Designing a minibinder for sorbitol dehydrogenase

The surface this binder covers on chordate sorbitol dehydrogenase has three parts: an exposed strand near the C-terminus, the helix just before it, and a group of helices on the strand's other side. The 71-residue binder lays its fourth strand along the target's strand, rests its helix on the neighboring helix, and covers the rest with its sheet.

Target sequence: MCSRLPDHVSYEEGALLEPLSVGVHACRRSGVTVGSKVLICGAGPIGLVCLQVAKAMGAEQVVITDIDAKRLEFARQMGADVTVHVTSRDGREVADQVVQVLGCNPDVTIECSGAETSIHAGIYATEPGGVLMIVGLGRPMATIPLLDAALKEVDIRGNLRYANDYPTALAMIASGQVNVKPLVSHRYSLEQTLEAFEFAKKGEGIKVMIHCDKTKA

Starting binder: PSPEEIAEEYARRIREYFKRRGAKSIPPMFFEEDGSVTAVIYIRFKDGTRVMIFVYVNKYGEVYIVMMIFH

The predicted pose of the binder on its target:
């Protein structure tokens, strides 16, 4: 049974959990599973979490897009199978590039950037019958190639955001859906927190540790 | 020091800690927003264990760390 926000978890600590909870939720709700071919749009914090979670859920290939080459290099070193540096504002061109480098259409697209071009690319790139997951916070209204999505039977799914519902975010982490076990610590030095890592490293699942250090250099 | 300088120093200390334990890391990625800085650090152990670490430094210089461990 999920409890209310624990007394020792501040709003800042809960907000730090948001990228993790959102990424886990998006991967689960979009249907990522063993063998999935996944497109992630945007290599920001949420996109990087989605990359790790999708791989943990058994995705066969993950391609990630971004306009920032440094973010893509980081994502590649984190295990992205393919990266695509977006230089075009034409979503069809971006989608064609994704399909070319991936060698197939993704089953699932997780749009983390909020960019209209990336939403377009997701609609065009996603396999007929696949899923486009909207995670990024873009403009409230967007012009999209709706008929293309309809004729491909691409499901466009929304993602509930938990920014102001920390008990729900913490419950998602603790539910074990991705075997996440949050570990919260306060007033430990960095060294003490890292030493505690050895104990948290054992066992199965994704482990989460939170540390607060108010030392100002 | 600025939130950016604090985040850089924490990232350096974290990478050194794991390096002494036989792990490898890649240069961290930094994200800035509203005076705060988040460093993302990725650590890989020889046994395949991977650690993704977020170091968040708010505009007041307070540091928060989340570690995600994948096997």
């Amino acid at each position: 049974m999920c409890s209310r926000l624990p007394d020792h978890v501040s709003y800042e600590e809960g907000a730090l959990l948001e990228p993790l909870s959102v990424g886990v939720h998006a991967c689960r709700r979009s249907g990522v599973t063993v063998g999935s071919k996944v497109l992630i749009c945007g290599a920001g914090p949420i996109g990087l979490v989605c990359l790790q979670v999708a791989k943990a859920m058994g995705a066969e290939q993950v391609v990630i897009t971004d306009i920032d080459a440094k973010r893509l290099e980081f994502a590649r070193q984190m295990g992205a199978d393919v990266t695509v540096h977006v230089t075009s504002r034409d979503g069809r061109e971006v989608a064609d590039q994704v399909v070319q480098v991936l060698g197939c259409n993704p089953d699932v697209t997780i749009e983390c950037s909020g960019a209209e071009t990336s939403i377009h690319a997701g609609i065009y790139a996603t396999e007929p019958g696949g899923v486009l997951m909207i995670v990024g916070l873009g403009r409230p209204m967007a012009t999209i190639p709706l008929l293309d999505a309809a004729l491909k039977e691409v499901d466009i799914r929304g993602n509930l955001r938990y920014a102001n519902d920390y008990p729900t975010a913490l419950a998602m982490i603790a539910s074990g859906q991705v075997n996440v076990k949050p570990l919260v610590s306060h007033r430990y030095s960095l060294e003490q927190t890292l030493e505690a890592f050895e104990f948290a490293k054992k066992g199965e699942g994704i482990k989460v540790m939170i540390h607060c250090d108010k030392t100002k250099a | 020091p600025s939130p950016e300088e604090i985040a850089e120093e924490y990232a350096r200390r974290i990478r050194e800690y794991f390096k002494r334990r036989g792990a490898k890391s890649i240069p961290p990625m930094f994200f800035e927003e509203d005076g705060s800085v988040t460093a993302v650090i990725y650590i890989r152990f020889k046994d395949g264990t991977r650690v993704m670490i977020f170091v968040y430094v708010n505009k007041y210089g307070e540091v928060y760390i989340v570690m995600m461990i994948f096997h």

Every structure and binding outcome here is computed, not measured. All mutations are in the binder, and each variant is built from and compared with the best design so far.

1. Binder Asn58 hydrogen-bonds to target Glu12, and Met68 rests against target Leu20 and Val49. Is there any predicted binding penalty from Asn58Gln/Met68Leu? Yes, a large one, and the starting design stays. The variant cannot be placed reliably on the target. A longer amide may overshoot Glu12, or branched leucine may fit less well than flexible methionine.

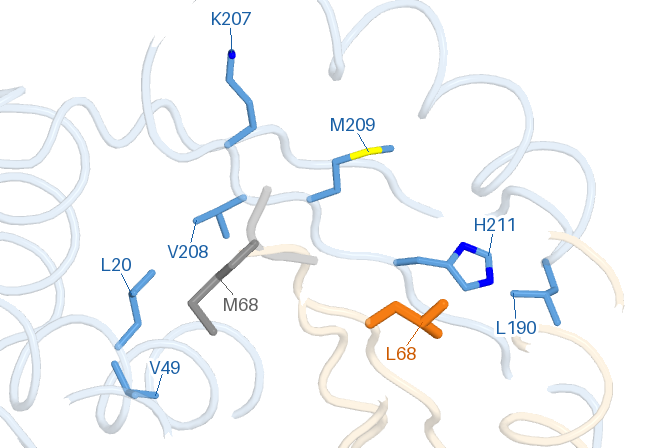
Met68Leu, overlaid on the earlier pose near target Leu20 and Val49, with the old side chain gray, the new one orange and target residues blue. Each close-up shows one of several predicted models, with close polar atoms joined by dashes; the text counts only contacts that most of the models share.

2. Binder Phe31 covers target Gly44, Pro45, Leu48 and Arg71, while Asp47 grazes target Lys201. Does Phe31His/Asp47Asn give the target a stronger predicted partner? No, a weaker one, so it is dropped. The binder shifts: His31 hydrogen-bonds to target Glu18 and touches Tyr166, Asn47 has no lasting contact, and the binder's helix loses contacts with target Leu190. Polar histidine probably suits the original, mostly nonpolar patch poorly.

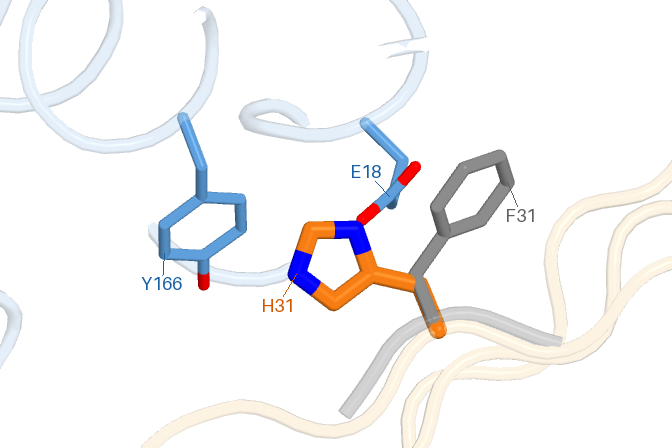
Phe31His beside target Glu18 and Tyr166, with the old binder overlaid on the new pose.

3. In the binder's helix, Tyr17 touches target Leu194 and Glu195 and hydrogen-bonds to the Leu194 backbone; loop residue Asp47 only brushes target Lys201. Keep or toss Tyr17Trp/Asp47Arg? Keep; predicted binding improves, making this the best design so far. Trp17 gives up the hydrogen bond but extends to target Phe197 and Glu198. Since Arg47 finds no regular partner, the broader ring is the likelier cause, though neither mutation is tested alone.

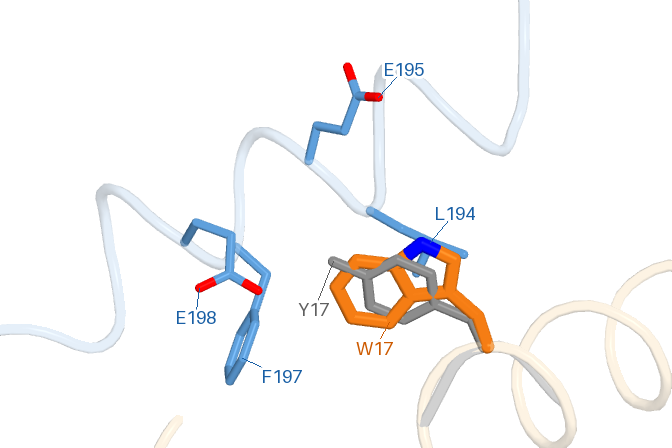
Tyr17Trp with target Leu194, Glu195, Phe197 and Glu198.

4. Binder Pro27 lightly touches target Phe74 and Gln77, and Val66, on the fourth strand, meets target Leu16, Leu20, Met209 and Ile210. Does Pro27Glu/Val66Leu weaken predicted binding? No, it strengthens it, and both mutations are carried forward. Leu66 contacts target Leu16, Leu20 and Val208, while Glu27 hardly reaches Phe74. Leucine may fit this hydrophobic hollow better, but a few contacts vanish elsewhere, and the gain has no clear explanation.

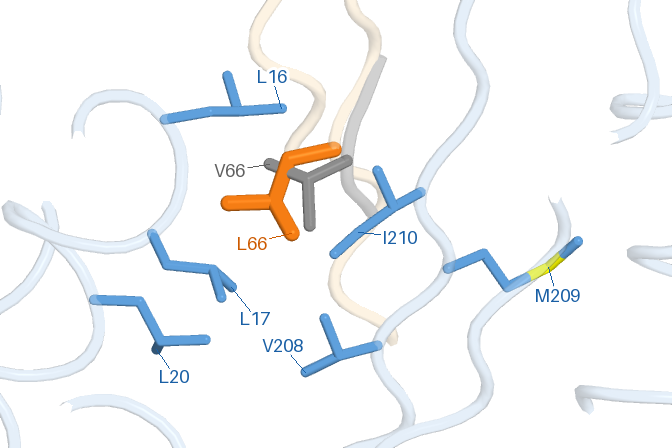
Val66Leu among target Leu16, Leu20, Val208, Met209 and Ile210.

5. Binder Phe18 lies against target Leu194 and Phe197, and Glu27 skims target Phe74. Does Phe18Leu/Glu27Met carry a predicted penalty? Yes, a heavy one, and it is discarded. No dependable bound arrangement emerges. Position 27 has little contact to lose, so suspicion falls on removing the aromatic ring that helps seat the binder's helix.

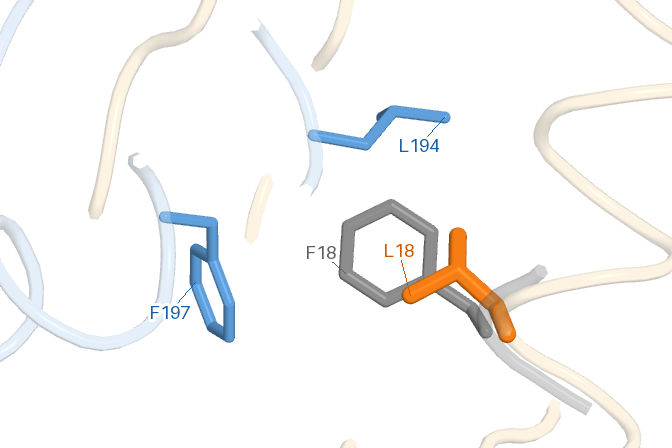
Phe18Leu, overlaid on the earlier pose, with target Leu194 and Phe197.

6. Binder Phe18 covers target Leu194 and Phe197, and Phe31 covers target Gly44, Pro45, Leu48 and Arg71. Is Phe18Arg/Phe31Tyr expected to make a stronger partner? No, a far weaker one, and it is set aside. Neither new side chain holds a consistent contact, and the binder's Asn58 loses its hydrogen bond to target Glu12. A charge and a hydroxyl are probably costly to bury on these nonpolar patches.

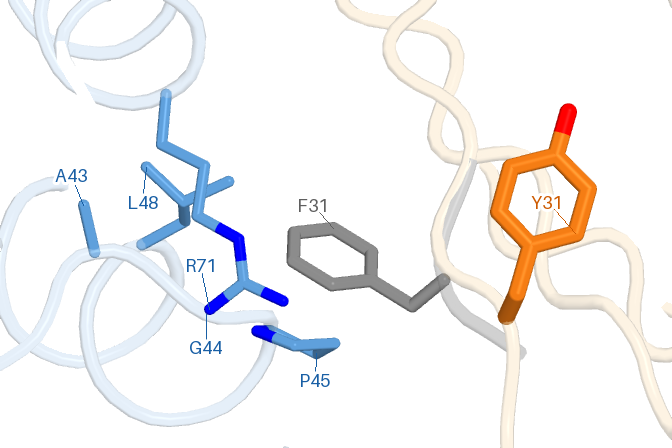
Phe31Tyr with target Gly44, Pro45, Leu48 and Arg71.

7. Binder Ile26 leans on target Phe74 and Gln77, while Glu62 touches target Lys214 and sits near the like-charged Glu12. Should Ile26Pro/Glu62Asn be kept or tossed? Either would do; predicted binding is about the same, so the best design so far stays. Pro26 retains only Gln77, and Asn62 still touches Lys214. Relief of charge repulsion may offset the lost Phe74 contact, or neither may matter much.

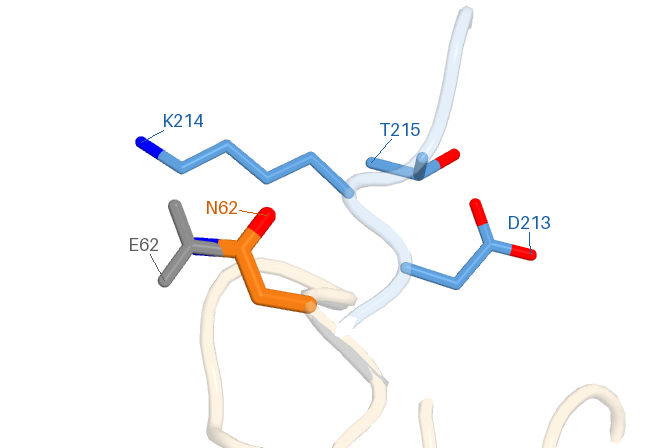
Glu62Asn with target Asp213, Lys214 and Thr215.

8. Binder Ile26 contacts target Phe74 and Gln77, and Tyr56, on the third strand, contacts target Glu12. Does Ile26Pro/Tyr56Leu make a weaker binder in the model? No, a stronger one, which becomes the best design so far. Pro26 keeps both partners, Leu56 adds target Leu16, and the binder's Tyr42 gains target Phe74 and Gln77. Proline brought no net gain in variant 7, so the new leucine-to-leucine contact plausibly helps, although the companion mutations differ.

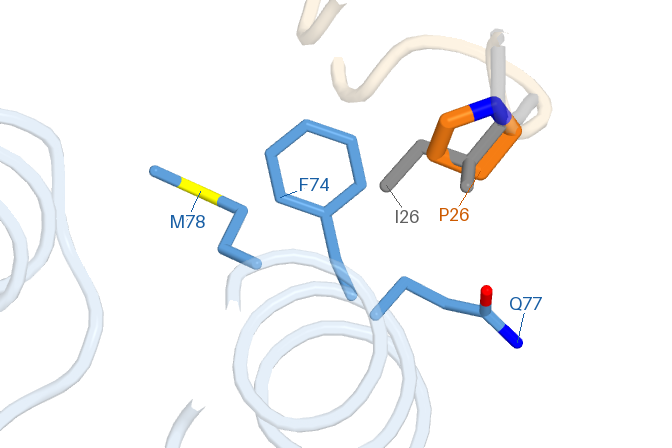
Ile26Pro with target Phe74, Gln77 and Met78.

9. Binder Tyr42 spans target Phe74, Gln77 and Met78. The terminal His71 hydrogen-bonds to the backbone of target Lys201 and nestles against Lys201, Gly203 and Glu204. Any predicted penalty from Tyr42Asn/His71Asn? Yes, and the variant is dropped. Asn42 stays near Phe74 and Met78 and bonds to the Gln77 backbone, while Asn71 bonds to the Lys201 and Gly203 backbones. These bonds apparently do not repay the loss of two rings and of the salt bridge from binder Arg21 to target Glu198.

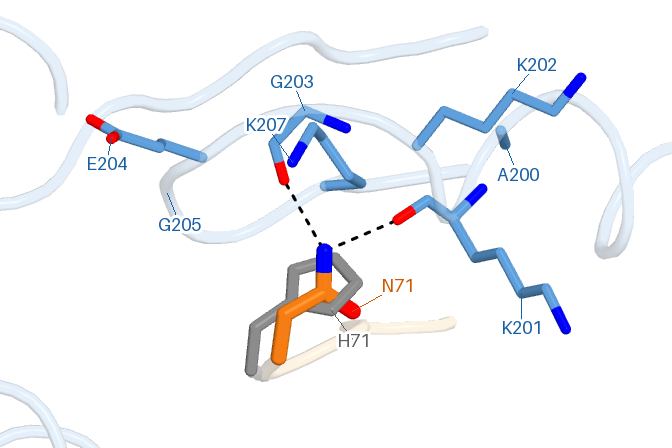
His71Asn with target Lys201, Gly203 and Glu204.

10. Binder Glu27 just reaches target Phe74, and Phe70 sits against target Gln52, Val53 and Ile206. Would Glu27Arg/Phe70Tyr give the target a stronger predicted partner? No, a much weaker one, and it goes no further. Arg27 remains peripheral. Tyr70 hydrogen-bonds to Gln52 but leaves Val53, and the binder's Arg50 loses its own bond to Gln52. The hydroxyl may pull the ring out of place while merely trading one hydrogen bond for another.

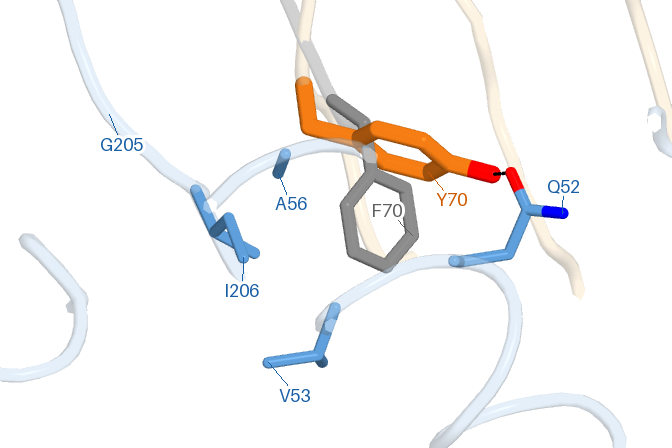
Phe70Tyr with target Gln52, Val53 and Ile206.

11. Binder Arg13 touches target Leu190 and forms a salt bridge with Glu191, while Asn58 hydrogen-bonds to target Glu12. Keep or toss Arg13Glu/Asn58Leu? Toss; predicted binding worsens sharply. The model finds no trustworthy placement. Glu13 would face a like charge, and leucine's side chain cannot hydrogen-bond, so both mutations probably remove a polar anchor.

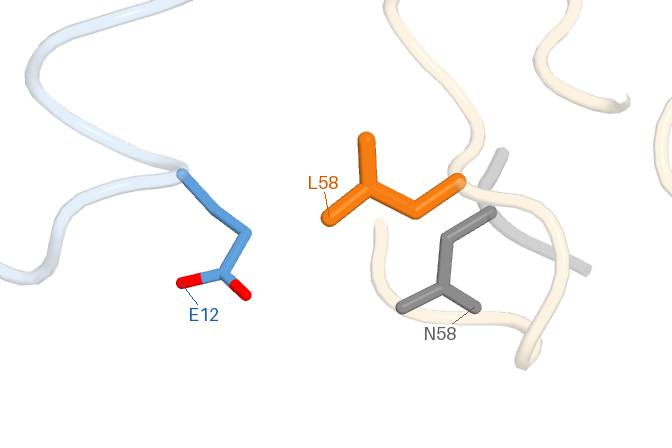
Asn58Leu with target Glu12.

12. Binder Leu66 now contacts target Leu16 and Ile210. Ile69 contacts target Phe197, Ala200 and Lys207, pairing with the Lys207 backbone. Does Leu66Trp/Ile69Trp weaken predicted binding? Yes, so it is not kept. Trp66 adds target Leu20 and bonds to the Leu16 backbone; Trp69 bonds to the Lys201 backbone but no longer pairs with Lys207. The binder's Trp17 and Phe45 lose target Phe197, and Arg21 loses its salt bridge, suggesting that the bulky rings push neighbors away.

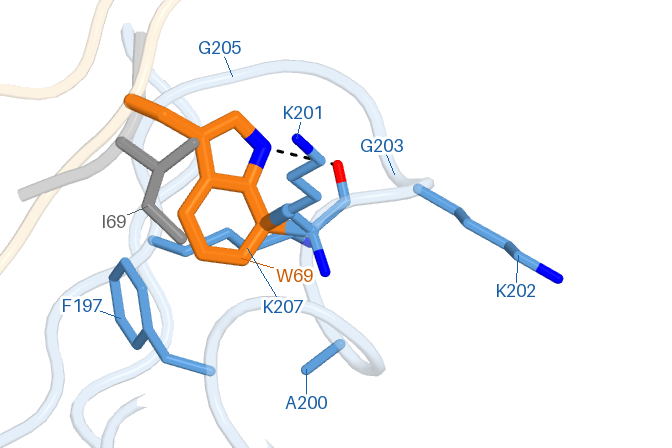
Ile69Trp with target Phe197, Ala200, Lys201 and Lys207.

13. Binder Arg13 lies on target Leu190 and pairs with Glu191, and Leu66 meets target Leu16 and Ile210. Is a binding penalty predicted for Arg13Val/Leu66Ile? Yes, and the best design so far is unchanged. Val13 keeps Leu190 but cannot form the salt bridge, while Ile66 keeps both partners and adds target Val208. The missing charge pair is the clearest explanation, though isoleucine's different branching may also count.

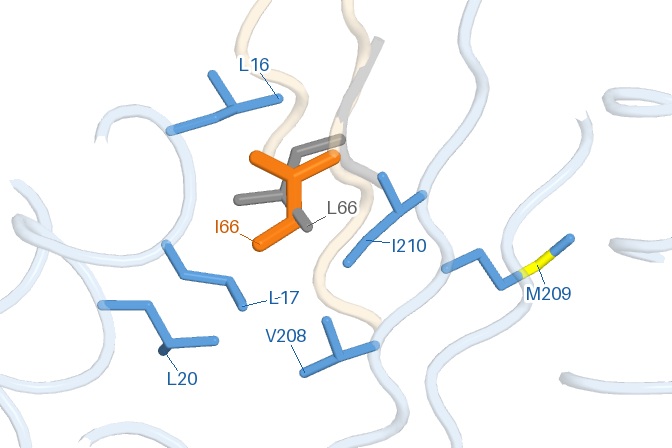
Leu66Ile among target Leu16, Val208 and Ile210.

14. Binder Arg21 forms a salt bridge with target Glu198, and Phe70 covers target Gln52, Val53 and Ile206. Does Arg21Lys/Phe70Glu make a stronger partner in the prediction? No, a far weaker one, which is discarded. Lys21 scarcely reaches Glu198, Glu70 retains only Ile206, and binder Arg50 again loses its bond to Gln52. Lysine seems not to reproduce arginine's reach, and a carboxylate probably covers this patch poorly.

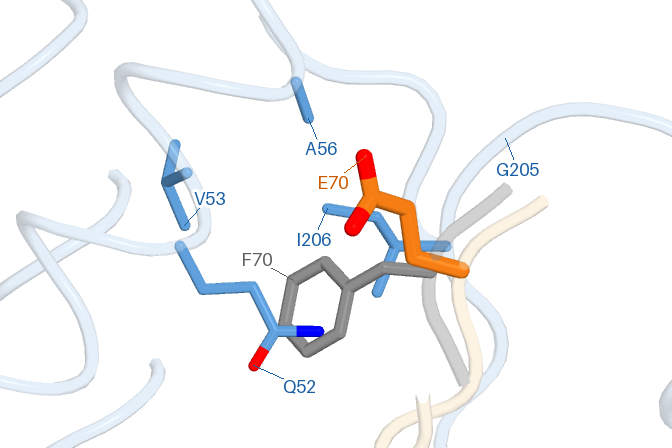
Phe70Glu with target Gln52, Val53 and Ile206.

15. Binder Tyr42 rests on target Phe74, Gln77 and Met78, and Met52 reaches target Leu48, Val49 and Met78. Is Tyr42Trp/Met52Val one to keep or toss? Toss; predicted binding falls steeply. The complex cannot be modelled with confidence. Valine may leave a gap under the sheet, or tryptophan may crowd the target helix.

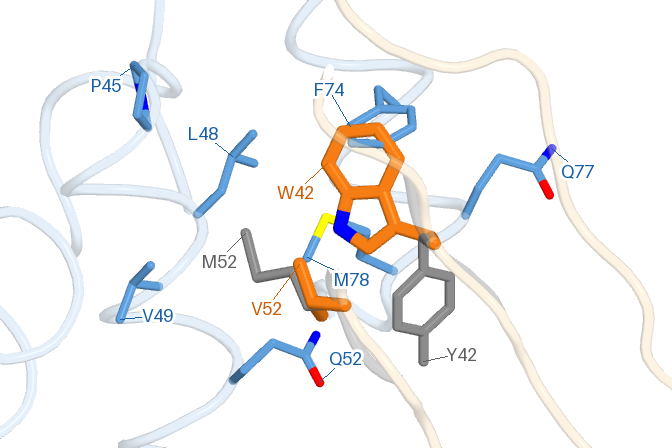
Tyr42Trp/Met52Val, overlaid on the earlier pose, with target Leu48, Val49, Phe74, Gln77 and Met78.

16. Binder Met68 touches target Leu20, and Phe70 touches target Gln52, Val53 and Ile206. Does Met68Trp/Phe70Gln make a weaker predicted binder? Yes, and it is left behind. Trp68 adds target Val24, Ile206 and Val208, but Gln70 holds only Ile206, and the bond from binder Arg50 to Gln52 disappears once more. Losing Phe70 probably outweighs anything the tryptophan offers.

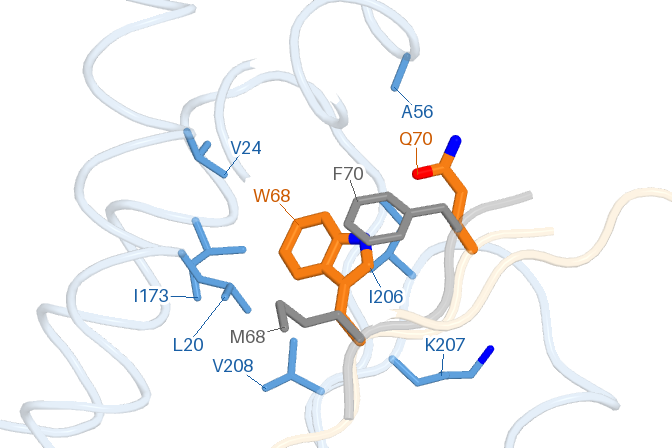
Met68Trp/Phe70Gln with target Leu20, Val24, Ile206 and Val208.

17. Binder Pro28 brushes target Phe74, and Val63 makes a backbone hydrogen bond with target Asp213. Any predicted penalty from Pro28Trp/Val63Arg? Yes, a large one, so it is dropped. Trp28 gains no real contact, and Arg63 touches Asp213 without the backbone bond. The binder's Pro26 and Tyr42 also lose target Phe74, so the mutations may disturb both the loop and the strand pairing.

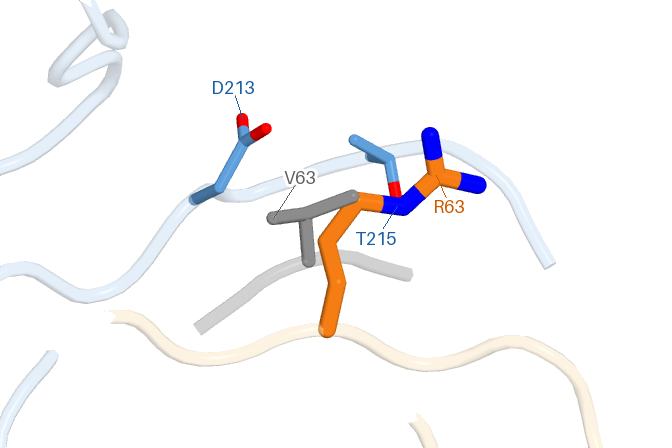
Val63Arg with target Asp213 and Thr215.

The best design overall is variant 8, which carries Tyr17Trp/Ile26Pro/Pro27Glu/Asp47Arg/Tyr56Leu/Val66Leu. Its interface is modelled with confidence, and its predicted binding is far better than the starting design's.

Final binder: PSPEEIAEEYARRIREWFKRRGAKSPEPMFFEEDGSVTAVIYIRFKRGTRVMIFVLVNKYGEVYILMMIFH

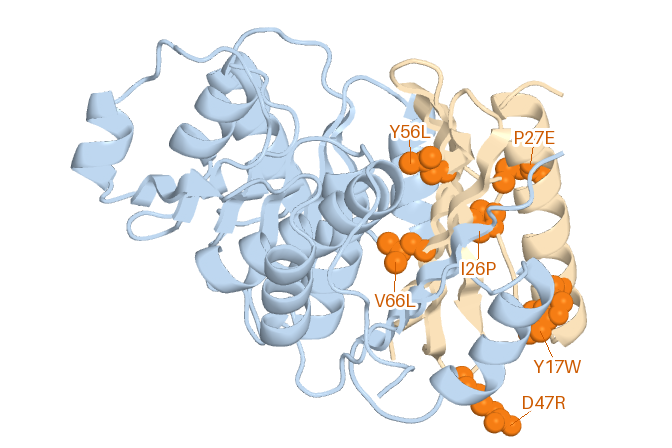
The final complex, with the target pale blue, the binder pale orange and side chains that differ from the start as orange spheres.

The mutations came in pairs, so preferences at single positions are inferences. The predictions favor an unbroken strand pairing, with binder positions 63, 65, 67 and 69 bonded to the backbones of target Asp213, His211, Met209 and Lys207. Beside it, they favor medium-sized hydrophobic side chains: leucines at 56 and 66 against target Leu16, Met68 against Leu20, Ile69 against Phe197, and Met52 against Leu48, Val49 and Met78.

Aromatic rings are favored on the surrounding patches: binder Trp17 and Phe18 on target Leu194 and Phe197, Phe31 on Gly44 and Pro45, Tyr42 on Phe74 and Met78, and Phe70 on Val53 and Ile206. At the rim, the predictions favor arginines at 13 and 21 facing target Glu191 and Glu198, with Asn58 and Arg50 hydrogen-bonding to target Glu12 and Gln52. They disfavor polar replacements for the phenylalanines, even tyrosine, as well as broken salt bridges and bulk that adds local contacts while loosening the strand pairing.